The target is a PD-(D/E)XK nuclease domain-containing protein from Thermaceae.

Target sequence: MSASLRERIKFLLEQILKNCGLNDYVVQEEYLSPLGSAIRETGRRVDIAVLRKENGELKPYLYIECKEQKTSGSAEDKLFRALEEAKRDRLLGVHSIVVFSGAGFRQSYERWAMVEGFVREEYADLWFKRFFCRE

Starting minibinder sequence: MKKEIKVGDVTVTMEIEGDLLAVELDSPDNRAVFLGVDKEVMVKKLEEGDVPKLSAGRFVYYFMSEEGKKAREEIRKVVEEFVEEYEEEQQ

The two are predicted to dock like this:
Amino acid sequence: MSASLRERIKFLLEQILKNCGLNDYVVQEEYLSPLGSAIRETGRRVDIAVLRKENGELKPYLYIECKEQKTSGSAEDKLFRALEEAKRDRLLGVHSIVVFSGAGFRQSYERWAMVEGFVREEYADLWFKRFFCRE
Amino acid sequence: MKKEIKVGDVTVTMEIEGDLLAVELDSPDNRAVFLGVDKEVMVKKLEEGDVPKLSAGRFVYYFMSEEGKKAREEIRKVVEEFVEEYEEEQQ
């Protein structure tokens, strides 16, 4: 048995922040966004949020949603909703991505997701390094 | 293969690793990373003018402006030329 995608991505992210010596970031799971939701009155709960310390305050810096589909199905609707939330996050000044994994996504949806700036799990390590650890 | 070029206030860093094209956009107040995108798909989306949809953070606002629209077109050309240069080196 293996950890969930969310658990794998959180672990990976924390290791990268530590290895790059980045102490101004706090990682939280199930984070209720102060930006609200595009479609939910009760707000938006983000799988993984990276908060950055700015002038003594912790502010949202990067949102990460994790979507895993091991078998084919109707998960495409969830990707569309995640995209709309990510677009709103970006318009309000917070970086926002979806990390996705599994063989259940149709190839056309995978290509579409990558063009929208979402990240296949296999590339998350490189993405986080490039985003946080500019070397 | 890696290349860095400046378009206005935006530094564009491009790198190809195997089949992946990485494009980083960086400015004093903003950063965006595009990774895990097939080279052909990325070039096609740039031709369609979808760079703002690929941006994260406040680059969306910039690319909607008149100056940002010009920068977007220049960035598209730079990335396209980079991909072409890489492909020539593979022959």
């Amino acid at each position: 048995m293996s950890a969930s995608l969310r658990e794998r991505i959180k672990f990976l992210l924390e290791q990268i922040l530590k290895n790059c010596g980045l102490n101004d970031y706090v990682v939280q799971e199930e984070y209720l966004s102060p930006l609200g939701s595009a479609i939910r009155e009760t707000g938006r709960r983000v799988d993984i949020a990276v908060l950055r310390k700015e002038n003594g305050e912790l502010k949202p810096y990067l949102y990460i949603e994790c979507k895993e589909q091991k078998t084919s199905g109707s998960a495409e609707d969830k990707l569309f909703r995640a995209l709309e939330e990510a677009k709103r996050d970006r318009l309000l000044g917070v970086h926002s991505i979806v990390v996705f994994s599994g063989a259940g996504f149709r190839q056309s949806y995978e290509r579409w997701a990558m063009v929208e700036g979402f990240v296949r799990e296999e590339y998350a390590d490189l993405w986080f390094k490039r985003f946080f650890c500019r070397e | 293969m890696k290349k860095e070029i400046k378009v206005g206030d935006v530094t564009v860093t491009m790198e190809i690793e195997g089949d992946l094209l990485a494009v980083e956009l960086d400015s004093p107040d903003n950063r965006a990373v595009f990774l895990g995108v097939d080279k052909e798909v990325m070039v096609k989306k740039l031709e369609e003018g979808d760079v703002p949809k690929l941006s994260a953070g406040r680059f969306v606002y910039y690319f909607m402006s008149e100056e940002g629209k010009k920068a977007r077109e220049e960035i598209r050309k730079v990335v396209e030329e980079f991909v072409e240069e890489y492909e020539e080196e593979q022959q």

Every structure here, and every rise or fall in binding, is a computed prediction that has not been checked by experiment.

Q: Which binds more tightly, the starting binder or a variant with methionine in place of Leu20 and proline in place of Val33?

A: The starting binder is predicted to, so it stays as the parent sequence. Neither can be placed reliably on the target, leaving no contacts to compare. Both mutations sit in strands, where proline, lacking a backbone NH, may be disruptive.

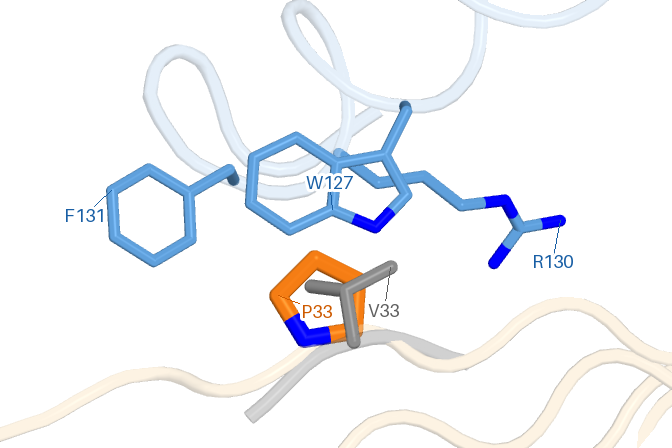
Proline in place of Val33, with the old side chain gray, the new one orange, and target Trp127, Arg130 and Phe131 blue. Only one of the repeated predictions is pictured each time, with dashes for its possible hydrogen bonds; some don't hold up in repeat predictions, and the text doesn't count them.

Q: What happens to affinity with glutamate in place of Leu20 and lysine in place of the binder's Tyr61?

A: Predicted affinity rises sharply, and this becomes the parent sequence. The binder now adopts a well-defined pose, with Glu20, on its third strand, hydrogen bonding to target Tyr123. Lys61, on its second helix, makes no lasting contact. The new bond may help, but this step cannot separate the two mutations.

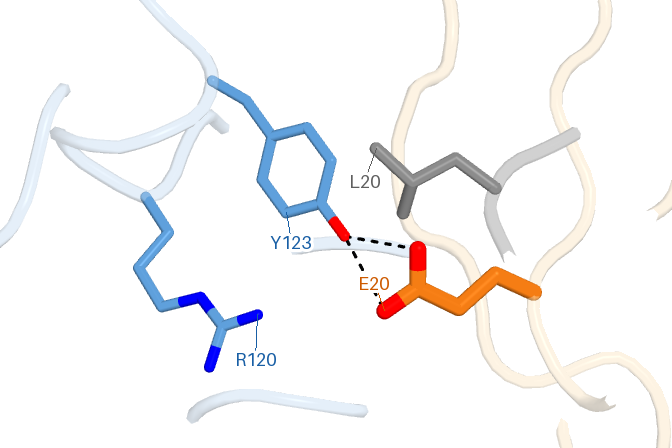
Glutamate in place of Leu20, with target Arg120 and Tyr123.

Q: Is the effect of tryptophan in place of Arg31 and phenylalanine in place of Gly36 positive, negative or null?

A: Strongly negative in the model, which no longer finds a dependable pose. Arg31, on the fourth strand, hydrogen bonds to the backbone of target Arg130 and lies against target Phe131 and Arg134. Gly36, in a loop, grazes target Met114 and Tyr123. Losing arginine's contacts or crowding the glycine site could each be responsible.

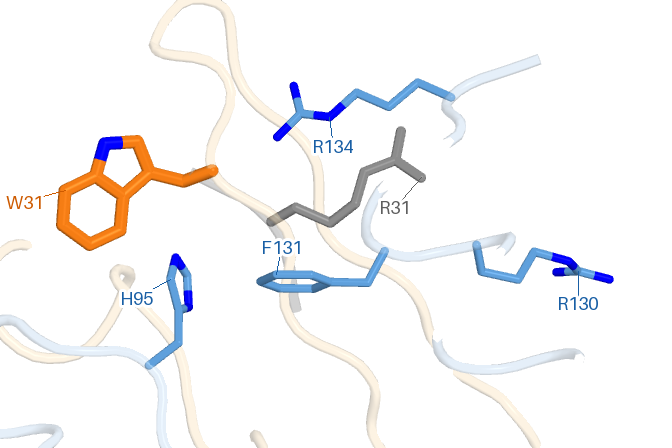
Tryptophan in place of Arg31, overlaid on the earlier pose, with target His95, Arg130, Phe131 and Arg134.

Q: Could phenylalanine in place of Val37 strengthen binding?

A: No, predicted binding drops steeply. The binder's loop valine nestles against target Met114 and Val115, whereas the variant has no trustworthy placement. A spot that suits a small branched side chain may lack room for a ring.

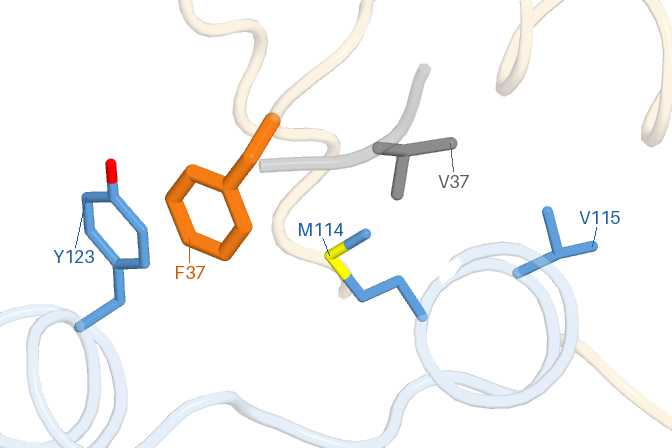
Phenylalanine in place of Val37, with target Met114, Val115 and Tyr123.

Q: Is the binder likely to gain or lose affinity with methionine in place of Phe34 and tyrosine in place of Lys61?

A: It is predicted to lose a great deal. Phe34, on the fourth strand, covers target Val115 and Gly117, while methionine keeps no stable contact. The restored tyrosine hydrogen bonds to the backbone of target Leu91, and Glu20 gains packing against target Tyr123, apparently without compensating. Losing Phe34's flat ring is a plausible cause, though the tyrosine may also hurt.

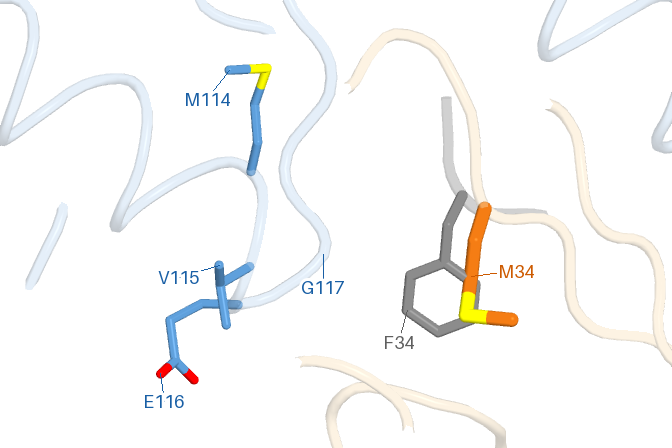
Methionine in place of Phe34, with target Met114, Val115, Glu116 and Gly117.

Q: Would the binder bind better or worse with alanine in place of Lys45?

A: Worse, by prediction. Lys45, on the first helix, touches target Val115 and forms a salt bridge with target Glu116. Alanine keeps only the first contact. Elsewhere, binder Asp38 leaves target Arg111, binder Glu40 pairs with that arginine, and binder Glu24 meets target Arg130. These gains seem not to repay the lost bridge.

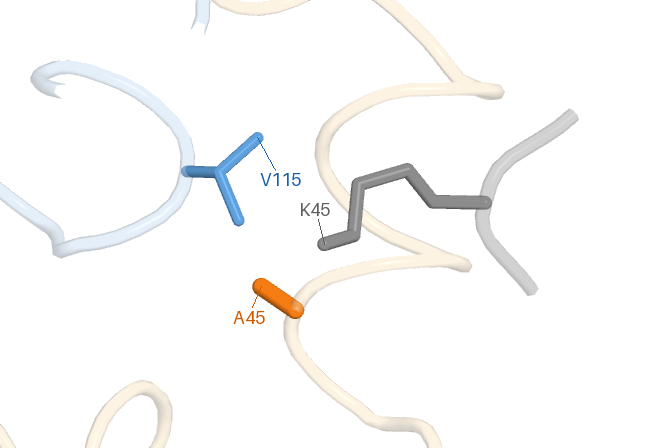
Alanine in place of Lys45, with target Val115 and the old binder overlaid on the new pose.

Q: Which binds more tightly, the parent sequence or a variant with phenylalanine in place of Leu35 and alanine in place of Leu54?

A: The parent sequence, by a wide predicted margin. Its Leu35 fits against target Tyr123, Leu126 and Trp127, and its Leu54 backbone hydrogen bonds to target Arg90. The variant has no convincing pose. The ring may overfill that hydrophobic patch, or alanine may leave its loop poorly supported.

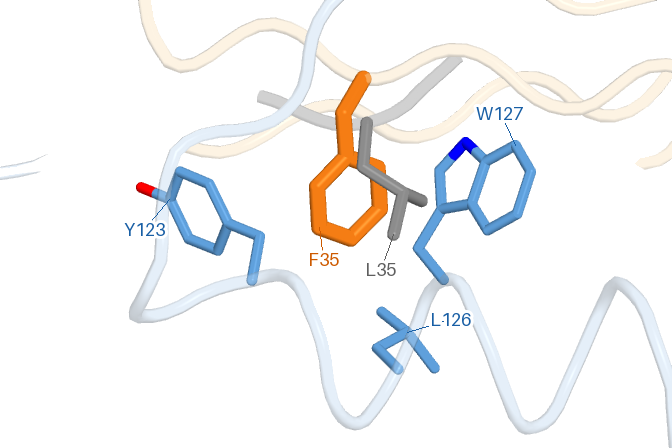
Phenylalanine in place of Leu35, with target Tyr123, Leu126 and Trp127.

Q: What happens to affinity with threonine in place of Ser55?

A: Computed affinity holds steady, and the mutation is not kept. The loop serine only brushes target Arg90 and Gly117. Threonine hydrogen bonds to target Glu116 and, through its backbone, to target Arg90, while binder Arg58 gains contact with target Val94. The new bonds may simply replace bonds to water.

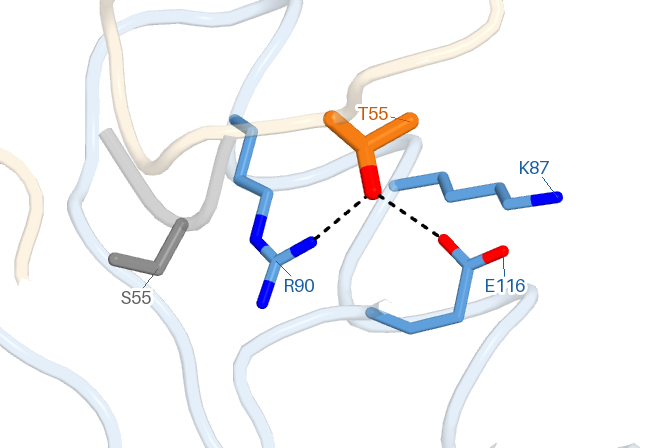
Threonine in place of Ser55, with target Lys87, Arg90 and Glu116 and the old binder overlaid on the new pose.

Q: Is the effect of phenylalanine in place of Lys53 positive, negative or null?

A: Positive in the prediction, and Phe53 joins the parent sequence. The loop lysine skims target Lys87, Val115 and Glu116, and phenylalanine has no persistent contact, so contacts do not explain the gain. Removing a positive charge near target Lys87 might help.

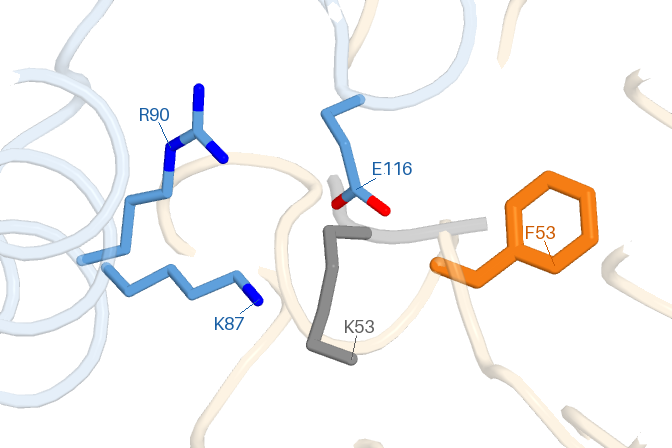
Phenylalanine in place of Lys53, with target Lys87, Arg90 and Glu116.

Q: Could phenylalanine in place of Met42 boost binding?

A: No, binding is expected to stay level, so Met42 remains. On the first helix, the ring turns a glancing touch on target Val115 into real packing. Binder Val37 and Ser55 also settle against target Met114 and Glu116, respectively, yet the added contacts bring no clear benefit.

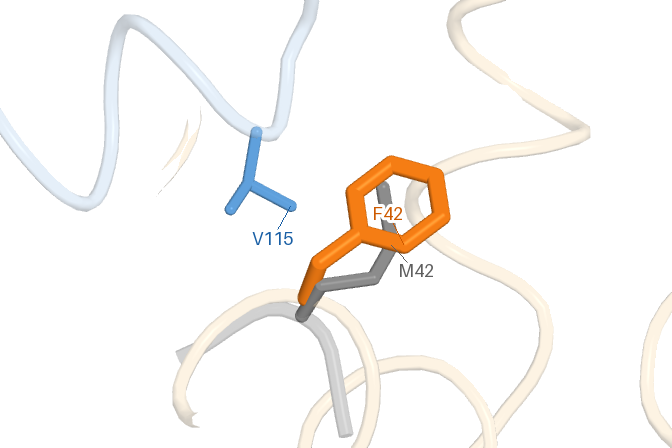
Phenylalanine in place of Met42, with target Val115.

Q: Is affinity likely to be gained or lost with glutamate in place of Val41 and serine in place of Val51?

A: Gained, the model says, and both mutations enter the parent sequence. Val41, on the first helix, contacts target Arg111, Trp112 and Val115, while glutamate keeps only Val115. Loop position 51 has no regular contact before or after, and binder Val37 gains packing against target Met114. The contacts offer little explanation, though a negative charge near target Arg111 could be favorable.

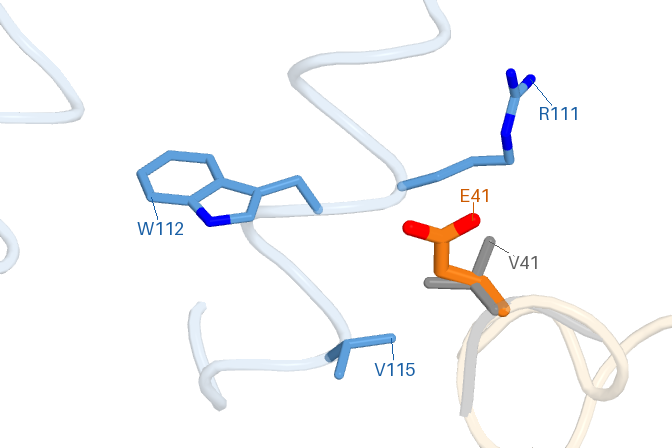
Glutamate in place of Val41, with target Arg111, Trp112 and Val115.

Q: Would binding be better or worse with phenylalanine in place of Leu35 and glutamate in place of Arg58?

A: Much worse, as modelled. From its loop, Arg58 lies across target Tyr61, Gly93, Val94 and His95, hydrogen bonding with Gly93 and His95. Glutamate scarcely reaches Gly93. Phe35, meanwhile, trades target Trp127 for Arg130. Either loss could matter, and removing the like-charge pairing with target Arg52 does not rescue the variant.

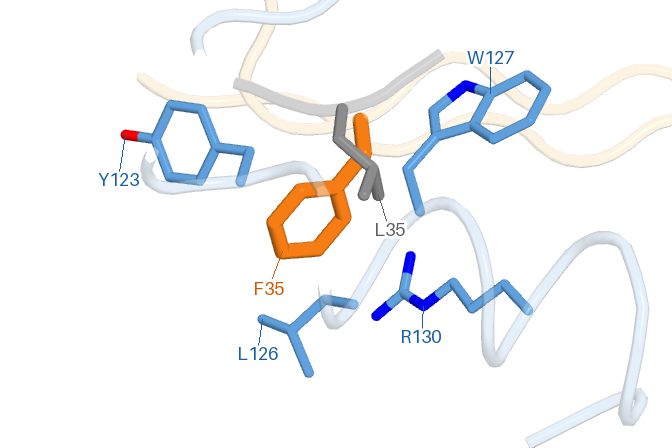
Phenylalanine in place of Leu35, with target Tyr123, Leu126, Trp127 and Arg130.

Q: Which binds more tightly, the parent sequence or a variant with leucine in place of Glu20 and valine in place of Glu41?

A: The parent sequence is predicted to, by far. Leucine touches target Tyr123 but cannot hydrogen bond to its hydroxyl, while position 41 still meets target Val115. The binder shifts, and its Phe34, Leu35 and Val37 lose contact with target Gly117, Tyr123 and Met114, respectively, although its Asn30 bonds to target His95. Glu20 may help position the binder, but both reversions could contribute.

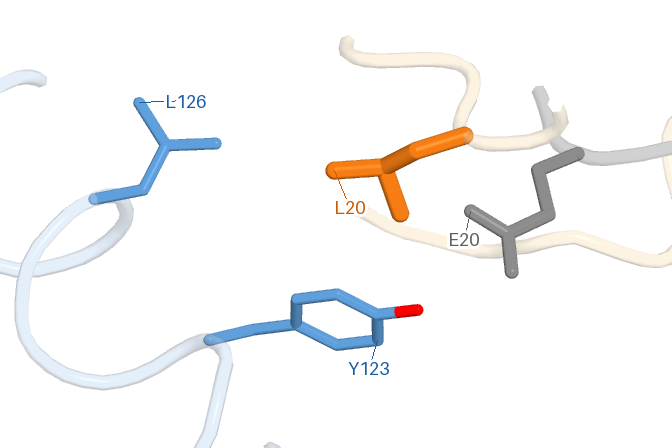
Leucine in place of Glu20, with target Tyr123 and Leu126.

Q: What happens to affinity with aspartate in place of Ser55?

A: Predicted affinity is about the same, so serine stays. Aspartate keeps the backbone hydrogen bond to target Arg90 and adds packing and a salt bridge with target Lys87. Binder Arg58 also gains a hydrogen bond to target His95. The cost of stripping water from the charges may cancel their attraction.

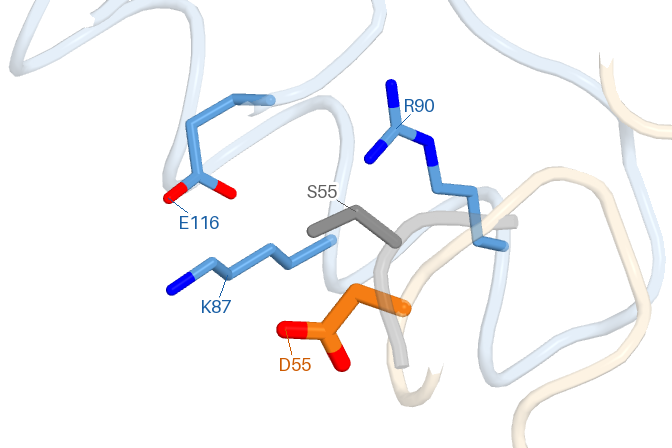
Aspartate in place of Ser55, with target Lys87, Arg90 and Glu116.

Q: Is the effect of glutamine in place of Arg58 and proline in place of Lys61 positive, negative or null?

A: Negative, by computation. Glutamine retains the bond to target Gly93 and packing against Gly93 and His95, but loses target Tyr61, Val94 and the backbone bond to His95. Proline gives up lysine's faint touch on target Leu91, and binder Val37 parts from target Met114. Glutamine's shorter reach or proline's strain on the helix could explain the decline.

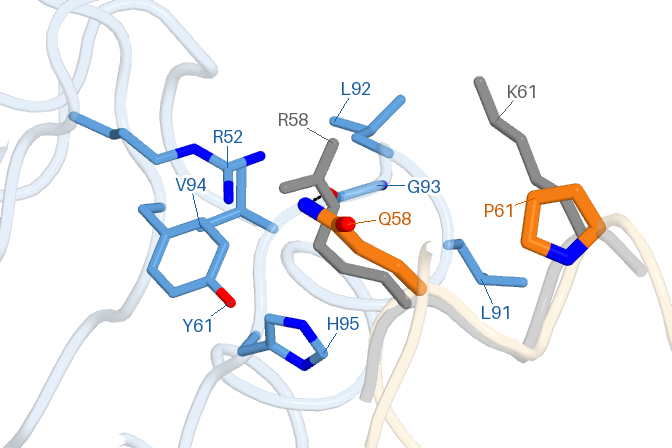
Glutamine in place of Arg58 and proline in place of Lys61, with target Arg52, Tyr61 and Leu91 through His95.

Q: Could isoleucine in place of Glu20 improve binding?

A: No, it is expected to weaken it. Packing replaces the hydrogen bond to target Tyr123, and binder Phe34, Leu35 and Val37 again lose target Gly117, Tyr123 and Met114. Binder Glu24 gains a salt bridge with target Arg130, apparently not enough. This step changes position 20 alone, supporting the idea that its polar bond steadies the surrounding packing.

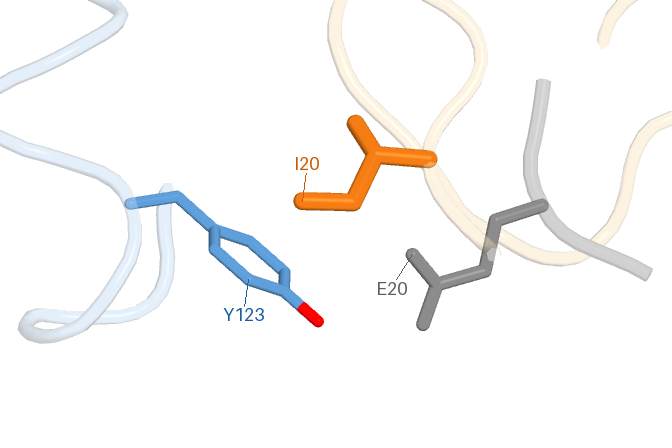
Isoleucine in place of Glu20, with target Tyr123.

Q: Is the binder likely to gain or lose affinity with asparagine in place of Pro28 and glutamate in place of Lys45?

A: A large loss is predicted. Glu45 still touches target Val115, but the salt bridge with target Glu116 is gone, and the two acids may repel. Asn28 drops proline's light loop contact with target Arg134. Binder Asp38 leaves target Arg111, while binder Arg31 gains a backbone bond to target His95. Blaming the charge reversal fits the earlier alanine result, though Asn28 may share responsibility.

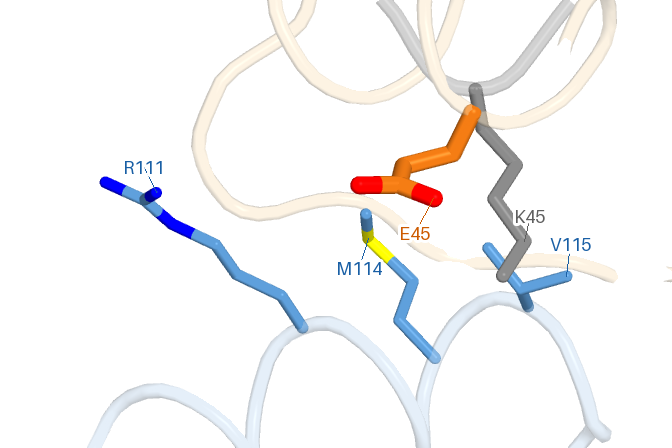
Glutamate in place of Lys45, with target Arg111, Met114 and Val115 and the old binder overlaid on the new pose.

Q: Would binding be better or worse with isoleucine in place of Ser27 and aspartate in place of Gly57?

A: Worse, according to the model. Ile27, on the third strand, loses serine's marginal contact with target Arg134. Where Gly57 only skirts target Arg90 and His95, aspartate rests against His95 and hydrogen bonds to it. Binder Asn30 bonds to that histidine too, but binder Val60 loses target Arg90. The loop may need glycine's flexibility, though neither mutation is tested alone.

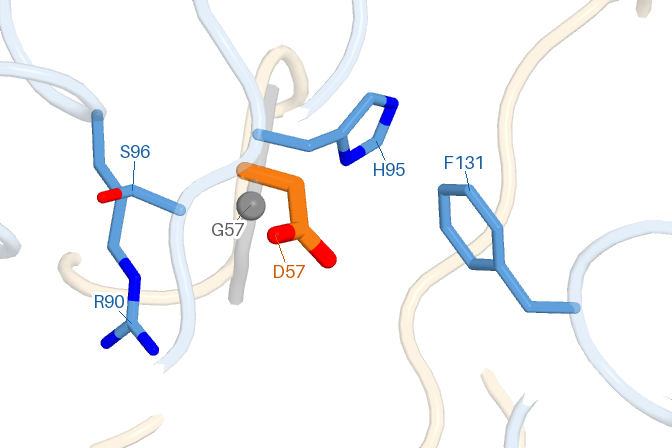
Aspartate in place of Gly57, with target Arg90, His95, Ser96 and Phe131.

The best design overall carries Glu20, Glu41, Ser51, Phe53 and Lys61. It has a confidently modelled interface and is predicted to bind far better than the starting binder.

Final sequence: MKKEIKVGDVTVTMEIEGDELAVELDSPDNRAVFLGVDKEEMVKKLEEGDSPFLSAGRFVKYFMSEEGKKAREEIRKVVEEFVEEYEEEQQ

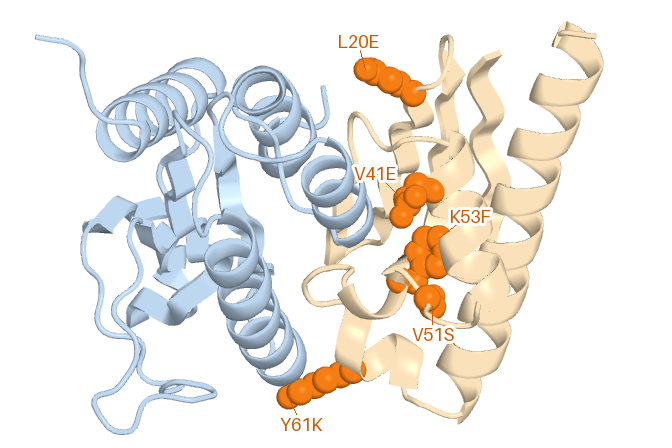
The whole final complex, with the target pale blue, the binder pale orange and side chains that differ from the start as orange spheres.

So what does this target want? The predictions favor hydrophobic side chains that fit its helical surfaces: binder Phe34 and Val37 around target Val115, Leu35 against target Tyr123, Leu126 and Trp127, and Val33 against target Trp127, Arg130 and Phe131. Binder Val60 and Met64 cover target Leu91, though neither is varied here.

Around that packing, they favor a hydrogen-bonding glutamate at binder position 20 for target Tyr123 and a positive lysine at 45 for target Glu116. Long arginines at 31 and 58 combine packing with bonds to the target backbone, although their evidence comes from paired mutations. Phe53, and Glu41 together with Ser51, are also favored, for reasons the contacts leave unclear.

The predictions argue against a bulky ring at binder position 37, a hydrophobic residue at 20 and loss of the positive charge at 45. Less directly, they discourage rings at 35 and 36 and proline at 33 or 61. Extra contacts at 42 and 55 bring no predicted gain, so a new contact alone is weak grounds for keeping a mutation.